# Side-chain replacements in an antibody Fv against a bacterial plasmid stabilization protein

The target was a bacterial plasmid stabilization protein.

Target sequence: MTKLPKSWDLQIDPSVLKALQKIPRGNAENILGIIKLLPINPYFGDIQKMKGEDDTWRRRTGSYRIFYKIKNEDEIILVFHIERRTSKTY

Starting Fv: VH: EVTLKESGPALVKPTQTLTLTCTFSGFSFNENGIEIGWIRQPPGKALEWLANIFRTLFNSYNPSLKNRLTISKDTSKNQVVLTMTNMDPVDTATYYCARIRGISADVWGQGTMVTVSS VL: DIQMTQSPSSLSASVGDRVTITCLASEDIGFALAWYQQKPGKAPKLLIYAADRLQSGVPSRFSGSGSGTDYTLTISSLQPEDFATYYCQQFRHGKYTFGGGTKVEIK

All structures and changes in binding described here were computational predictions, not experimental observations.

## The light-chain loops and their surroundings

The first step made H:Ser60Arg + L:Phe31Glu (H: and L: mark the sequentially numbered heavy and light chains; unprefixed residues are the target's). H:Ser60 had grazed Glu29, while L:Phe31 had covered Leu37, Ile40, Asn41 and Phe44. The variant scored below the starting design, which remained the parent. No reliable pose emerged, but a carboxylate would plausibly suit this largely nonpolar patch poorly.

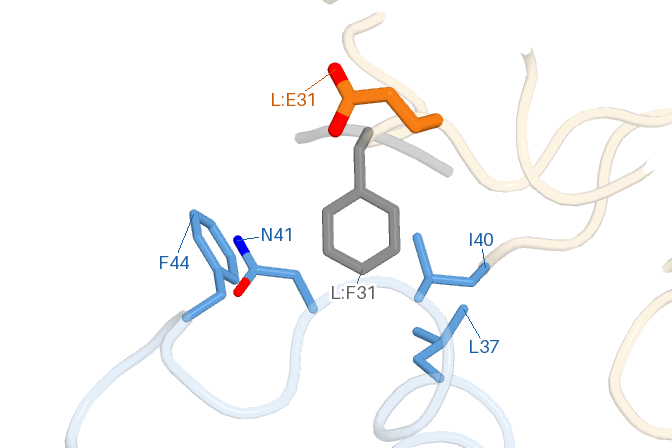
L:Phe31Glu, with the old side chain in gray, the new one in orange and target Leu37, Ile40, Asn41 and Phe44 in blue. Throughout, dashed lines are the polar contacts of just the one model drawn; the discussion ignores those that don't recur across predictions.

In H:Arg101Leu + L:Gly94Leu, the arginine had lacked a stable target contact and the glycine had only brushed Glu29. This pair outperformed the parent in silico and was carried forward. L:Leu94 packed against Glu29, Leu32 and Lys36, whereas H:Leu101 found no steady partner. Hydrogen bonds also appeared from the H:Gly102 backbone to Lys36 and from L:His93 to Asn30. Filling space beside the target helix probably helped, although neither replacement was tested alone.

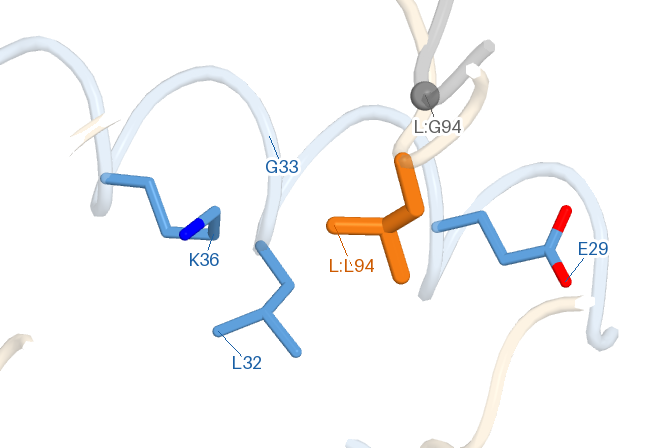
L:Gly94Leu beside target Glu29, Leu32, Gly33 and Lys36.

Next came L:Arg53Tyr + L:Gln55Leu. L:Arg53 had hydrogen-bonded to the Ile40 backbone, and L:Gln55 had made no lasting contact. Predicted binding was far weaker. In a shifted pose, the tyrosine lay against Pro5 and Lys6, while L:Phe31 lost Leu37 and Ile40. The long arginine may have helped hold the light chain over that patch.

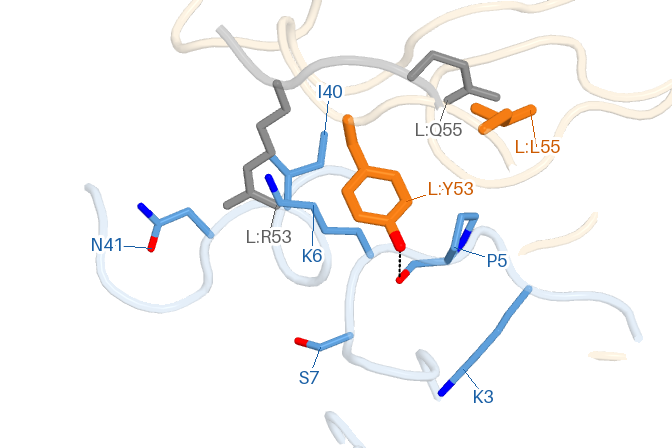
L:Arg53Tyr + L:Gln55Leu with target residues including Pro5, Lys6 and Ile40.

## CDR-H1 and the target strand

H:Asn32His + L:Ser56Asp changed an asparagine that had packed against Leu10 and hydrogen-bonded to its backbone, together with a serine that had no regular target partner. The variant scored about level with the parent and was not adopted. Histidine preserved both interactions and also reached Gln11, suggesting that it could do much the same job as asparagine.

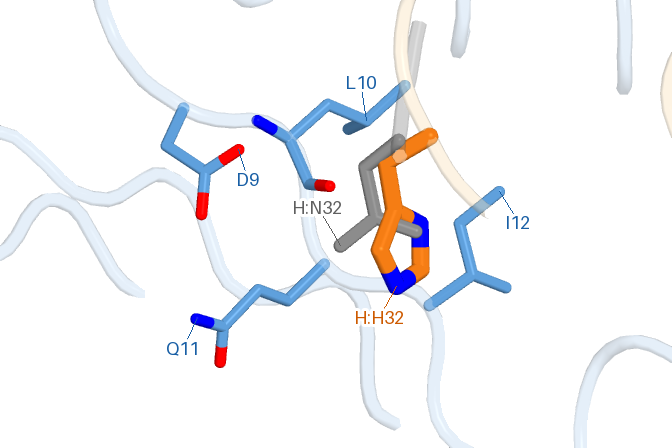
H:Asn32His alongside target Asp9, Leu10, Gln11 and Ile12.

H:Asn32Ser + L:Tyr96Gly altered the same asparagine and a tyrosine in marginal contact with Lys36. The result was far inferior by the score. Serine only skimmed the strand, without the backbone bond, and L:Gly96 made no steady contact. L:Phe91 also lost Gly33, Lys36 and Leu37. The tyrosine may have supported neighboring CDR-L3 residues, but its role could not be separated from the loss at the strand.

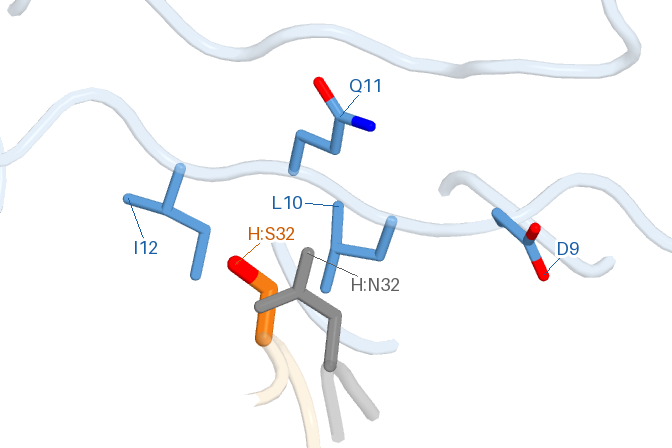
H:Asn32Ser and target residues Asp9 to Ile12.

The following step, H:Asn32Leu + L:Arg53Asn, replaced the residues bonded to the backbones of Leu10 and Ile40, respectively. It underperformed the parent in silico by a wide margin. Leucine rested against Ile12, the new asparagine scarcely reached Lys6, and both bonds disappeared. Leucine's side chain cannot form hydrogen bonds and asparagine is much shorter than arginine, so either change could have contributed.

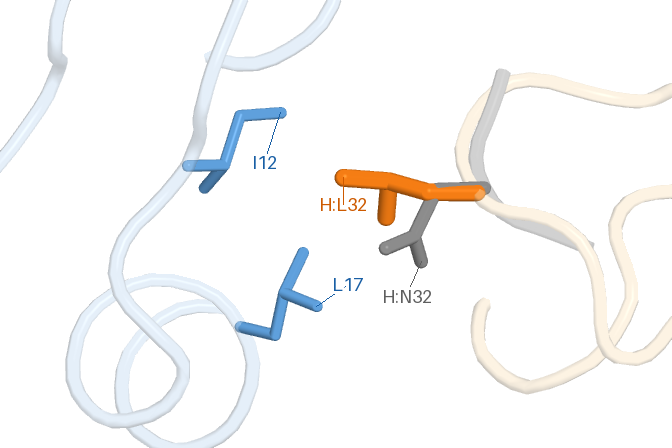
H:Asn32Leu near target Ile12 and Leu17, with the old binder superimposed on the new pose.

## The target helices and their flanks

H:Leu57Asp + L:Arg53Asn exchanged a leucine lying against Gln21 and, again, the arginine bonded to Ile40. The design scored far below the parent. Aspartate kept only a faint contact with Gln21, and asparagine hovered near Pro5, Lys6 and Ser7. The pose moved, separating Leu37 from H:Ile103 and L:Phe31. Every removal of L:Arg53 accompanied a large decline, implicating this residue even though another replacement was always present.

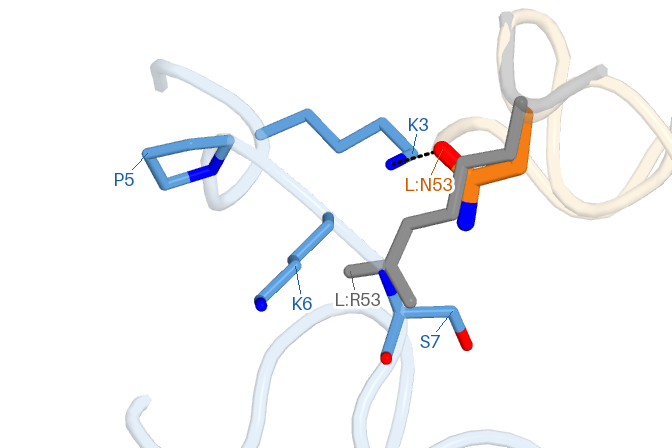
L:Arg53Asn near target Lys3, Pro5, Lys6 and Ser7, with the old binder overlaid on the new pose.

Before L:Gly30Thr + L:Phe91Tyr, the glycine had just reached Phe44, and the phenylalanine had rested on Gly33, Lys36 and Leu37. Predicted binding became much weaker. Threonine packed against Phe44, but tyrosine lost Gly33, the pose shifted and the H:Gly102 bond to Lys36 vanished. A helical glycine lets a ring approach closely, and that fit may have left little room for an added hydroxyl.

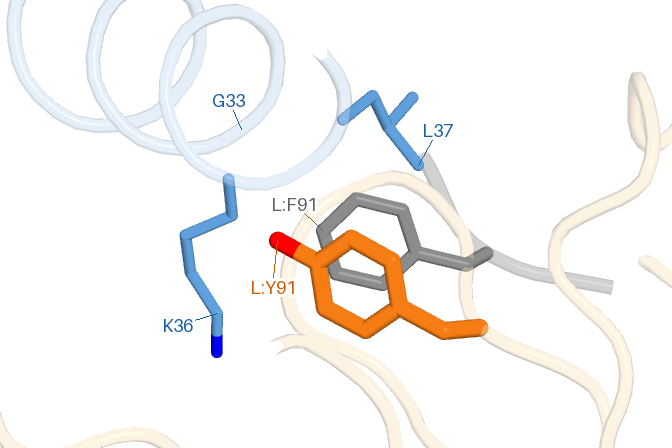
L:Phe91Tyr with target Gly33, Lys36 and Leu37.

H:Gly33Leu + H:Gly102Leu added side chains to two heavy-chain loops. H:Gly33 had no persistent contact, while H:Gly102 had bonded to Lys36 through its backbone. The variant was superior by the score and became the parent. H:Leu33 packed against Leu10 and Ile12, and H:Leu102 reached Pro39 and Ile40 while keeping the backbone bond. Covering these nonpolar surfaces likely outweighed a lost contact between H:Phe58 and Leu20, though each leucine's share was unresolved.

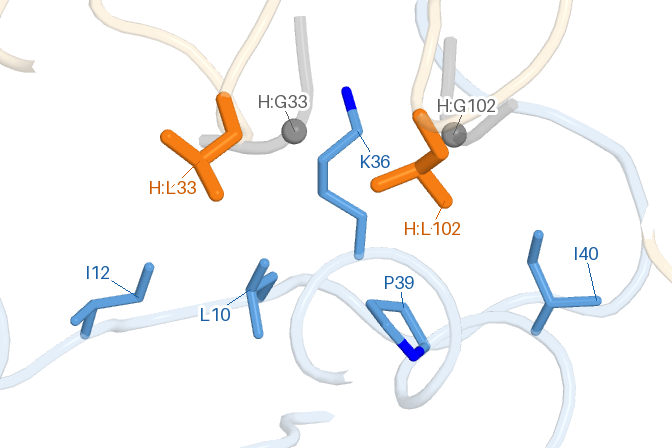
H:Gly33Leu + H:Gly102Leu with target Leu10, Ile12, Lys36, Pro39 and Ile40.

## CDR-H2 and the light-chain rim

In H:Phe54Gln + L:Tyr49Val, the phenylalanine had contacted Leu32. The framework tyrosine had lain against Leu4 and Pro5 and hydrogen-bonded to the Pro5 backbone. Predicted binding was essentially unchanged, and the parent was retained. Glutamine barely reached Leu32, and valine kept only Leu4. L:Arg53 gained a bond to the Pro5 backbone and packing against Lys6, which may have compensated.

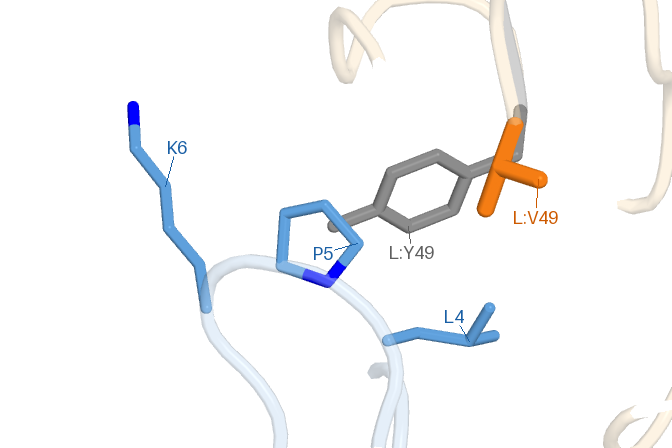
L:Tyr49Val beside target Leu4, Pro5 and Lys6.

H:Asn59Asp + L:Gly30His replaced an asparagine whose backbone had bonded to Arg25 and the glycine at the edge of Phe44. This pair scored below the parent. Both new residues kept the old contacts, so local interactions did not explain the decline. Elsewhere, H:Leu102 lost Ile40 and L:Phe31 lost Leu37 and Ile40, suggesting an indirect effect.

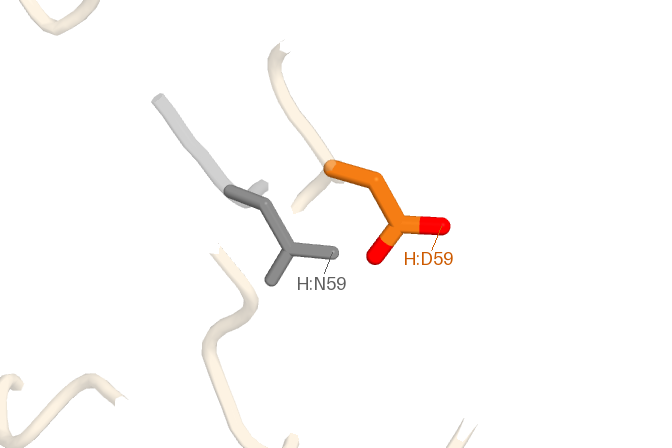
H:Asn59Asp, with no target residue near enough to be drawn.

H:Phe58Asp + L:Phe31Leu exchanged two aromatic residues. H:Phe58 had packed against Arg25, Ala28 and Leu32, and L:Phe31 against Leu37, Ile40, Asn41 and Phe44. The variant greatly underperformed in silico. The pose shifted, leaving aspartate in slight contact with Arg25 and leucine against Asn41 alone. Losing hydrophobic packing on both chains was the likely cause, and any attraction between aspartate and Arg25 was apparently too little to offset it.

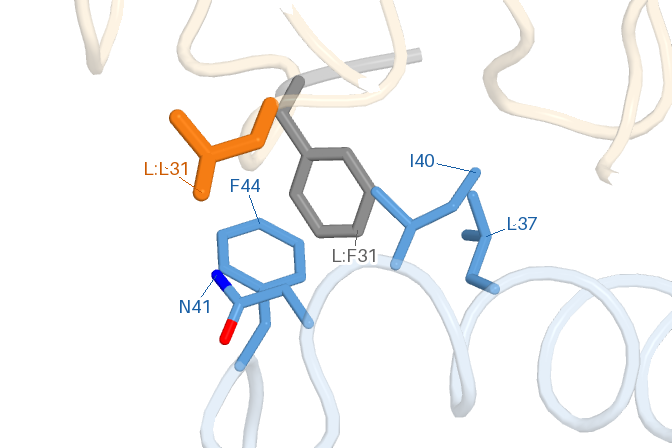
L:Phe31Leu with target Leu37, Ile40, Asn41 and Phe44.

## CDR-L3 and the adjoining contacts

Before L:Leu94Arg + L:Lys95Tyr, the leucine had touched Glu29, Leu32 and Lys36, and the lysine had formed a salt bridge with Glu29. The variant was comparable by the score and was not carried forward. Arginine packed only against Glu29, and tyrosine found no steady partner. Keeping a positive charge near Glu29 may have balanced the losses, along with new hydrogen bonds from L:Arg92 to Asn30 and L:Tyr96 to Lys36.

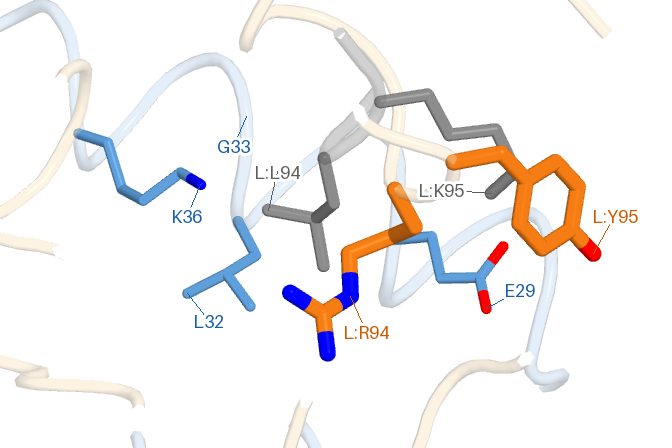
L:Leu94Arg + L:Lys95Tyr beside target Glu29, Leu32, Gly33 and Lys36.

L:Phe31Trp + L:His93Thr changed the ring over the Leu37 and Ile40 patch and a histidine that had packed against and hydrogen-bonded to Asn30. Predicted binding was weaker. Tryptophan kept Ile40 and Phe44 but traded Leu37 and Asn41 for Met1 and Thr2, while threonine made no stable contact. The pose moved, and H:Leu102 lost Pro39 and Ile40. The larger ring may have fitted the patch less well.

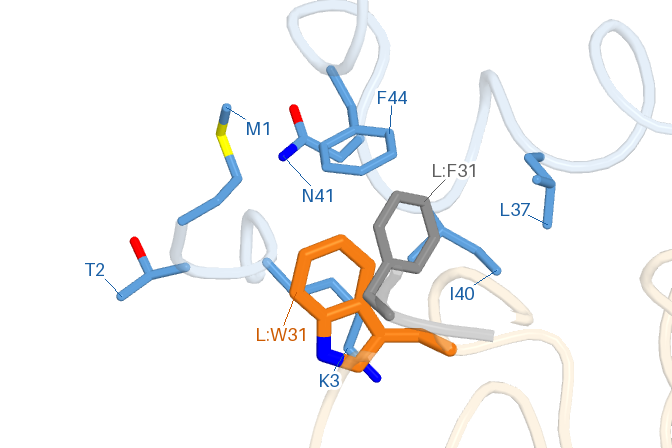
L:Phe31Trp among target residues including Met1, Thr2, Leu37, Ile40 and Phe44.

Another step, L:Phe31Ser + L:Gln55Phe, replaced the same ring and a glutamine lightly touching Leu4 and Pro5. It proved inferior to the parent by the score. Neither new residue engaged the target consistently, and the contact between H:Leu102 and Ile40 was among those lost. Serine was presumably too small and polar to cover the surface that phenylalanine had occupied.

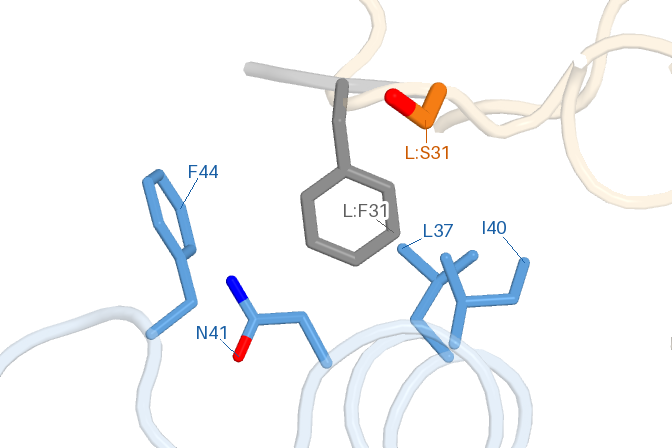
L:Phe31Ser with target Leu37, Ile40, Asn41 and Phe44.

In H:Leu102Lys + L:His93Asn, the leucine had covered Pro39 and Ile40 and made a backbone bond to Lys36, while the histidine had engaged Asn30. The pair roughly matched the parent in silico, and the parent stayed. Lysine retained Ile40, probably through its aliphatic stem, and asparagine merely grazed Glu29. L:Arg92 took up a bond to Asn30, but several contacts with Lys36 disappeared, so the contacts only partly explained this tolerance.

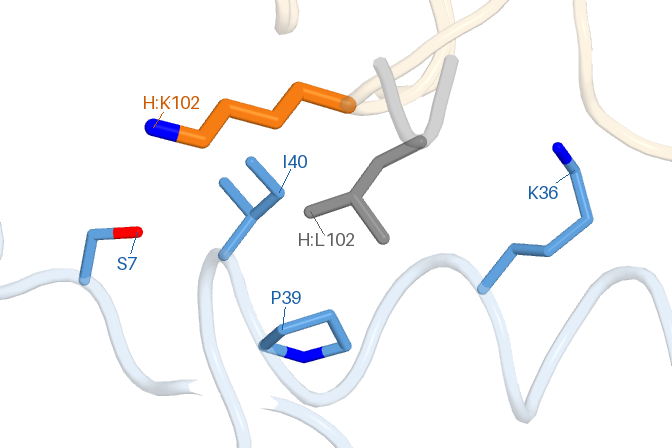
H:Leu102Lys near target Ser7, Lys36, Pro39 and Ile40.

L:Tyr49Asp + L:Phe91Tyr altered the tyrosine on Leu4 and Pro5 and the phenylalanine on Gly33, Lys36 and Leu37. It scored far below the parent. Aspartate had no lasting contact. L:Tyr91 packed against and hydrogen-bonded to Lys36 but gave up Gly33 and Leu37, and Leu37 also parted from H:Ile103 and L:Phe31. The added polar bond apparently could not repay the nonpolar packing lost at both sites.

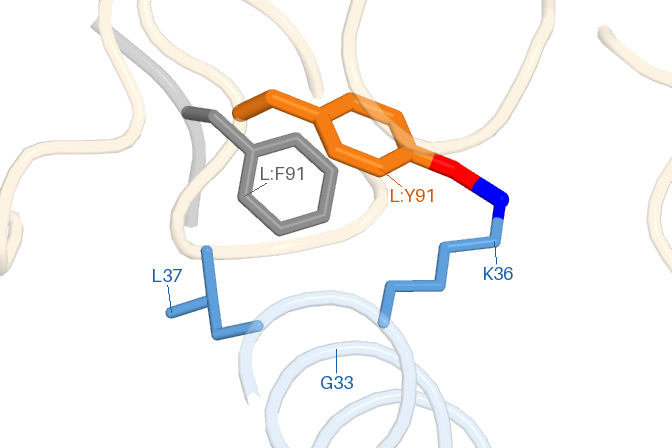
L:Phe91Tyr beside target Gly33, Lys36 and Leu37.

L:Tyr49Asp + L:Leu94Asn combined the same framework replacement with one at the leucine touching Glu29, Leu32 and Lys36. The design underperformed the parent in silico. Aspartate again found no partner, while asparagine lay against Glu29 and Gly33 and bonded to Lys36. In the shifted pose, H:Leu102 lost its backbone bond and its contact with Ile40. Reduced hydrophobic contact with Leu4 and Leu32 plausibly contributed.

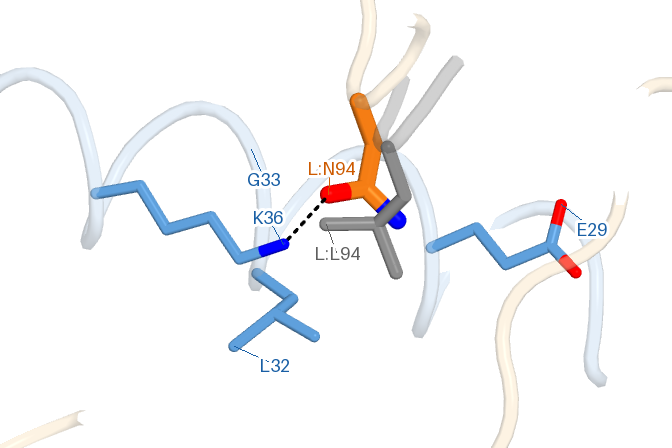
L:Leu94Asn with target Glu29, Leu32, Gly33 and Lys36.

## The whole interface

The best design carried H:Gly33Leu + H:Arg101Leu + H:Gly102Leu + L:Gly94Leu. It scored far above the starting Fv, and its interface was predicted with confidence.

Final Fv: VH: EVTLKESGPALVKPTQTLTLTCTFSGFSFNENLIEIGWIRQPPGKALEWLANIFRTLFNSYNPSLKNRLTISKDTSKNQVVLTMTNMDPVDTATYYCARILLISADVWGQGTMVTVSS VL: DIQMTQSPSSLSASVGDRVTITCLASEDIGFALAWYQQKPGKAPKLLIYAADRLQSGVPSRFSGSGSGTDYTLTISSLQPEDFATYYCQQFRHLKYTFGGGTKVEIK

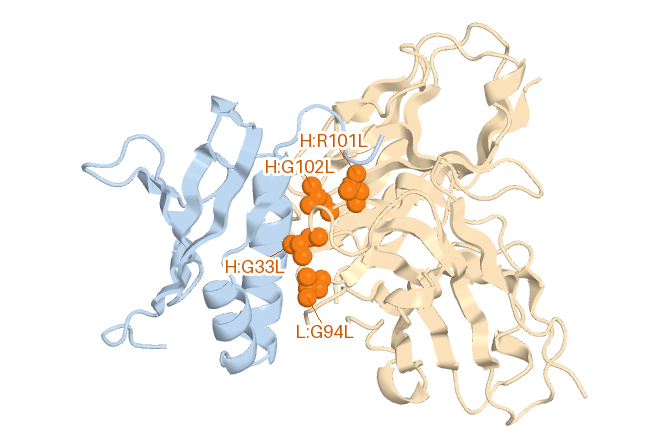
The final complex, with the target in pale blue, the binder in pale orange and side chains that differ from the start as orange spheres.

The predictions favored broad nonpolar coverage of the helical surface around Leu32, Leu37 and Ile40. Phenylalanine was preferred at L:31 and L:91, supported by H:Phe58 and H:Ile103. They also favored leucine in place of glycines facing available surface: H:33 by Leu10 and Ile12, H:102 by Pro39 and Ile40, and L:94 by Leu32. In the final model, H:Leu101 also lay against Thr2, Lys3 and Leu4. Long, positively charged side chains were tolerated at H:102 and L:94, suggesting that aliphatic reach mattered there.

Among polar contacts, the predictions most consistently favored arginine at L:53, bonded to the Ile40 backbone. The best design also held salt bridges from H:Glu35 to Lys36 and from L:Lys95 to Glu29, although the first was never varied and the second appeared replaceable. Asparagine or histidine suited H:32, and tyrosine or valine suited L:49.

The predictions disfavored acidic residues at the packing positions L:31, L:49, H:57 and H:58, a smaller or larger side chain at L:31, a hydroxyl on the L:91 ring, and glycine at L:96. Because replacements came in pairs, these preferences remained inferences, best supported where they recurred with different partners, as at L:31, L:53 and L:91.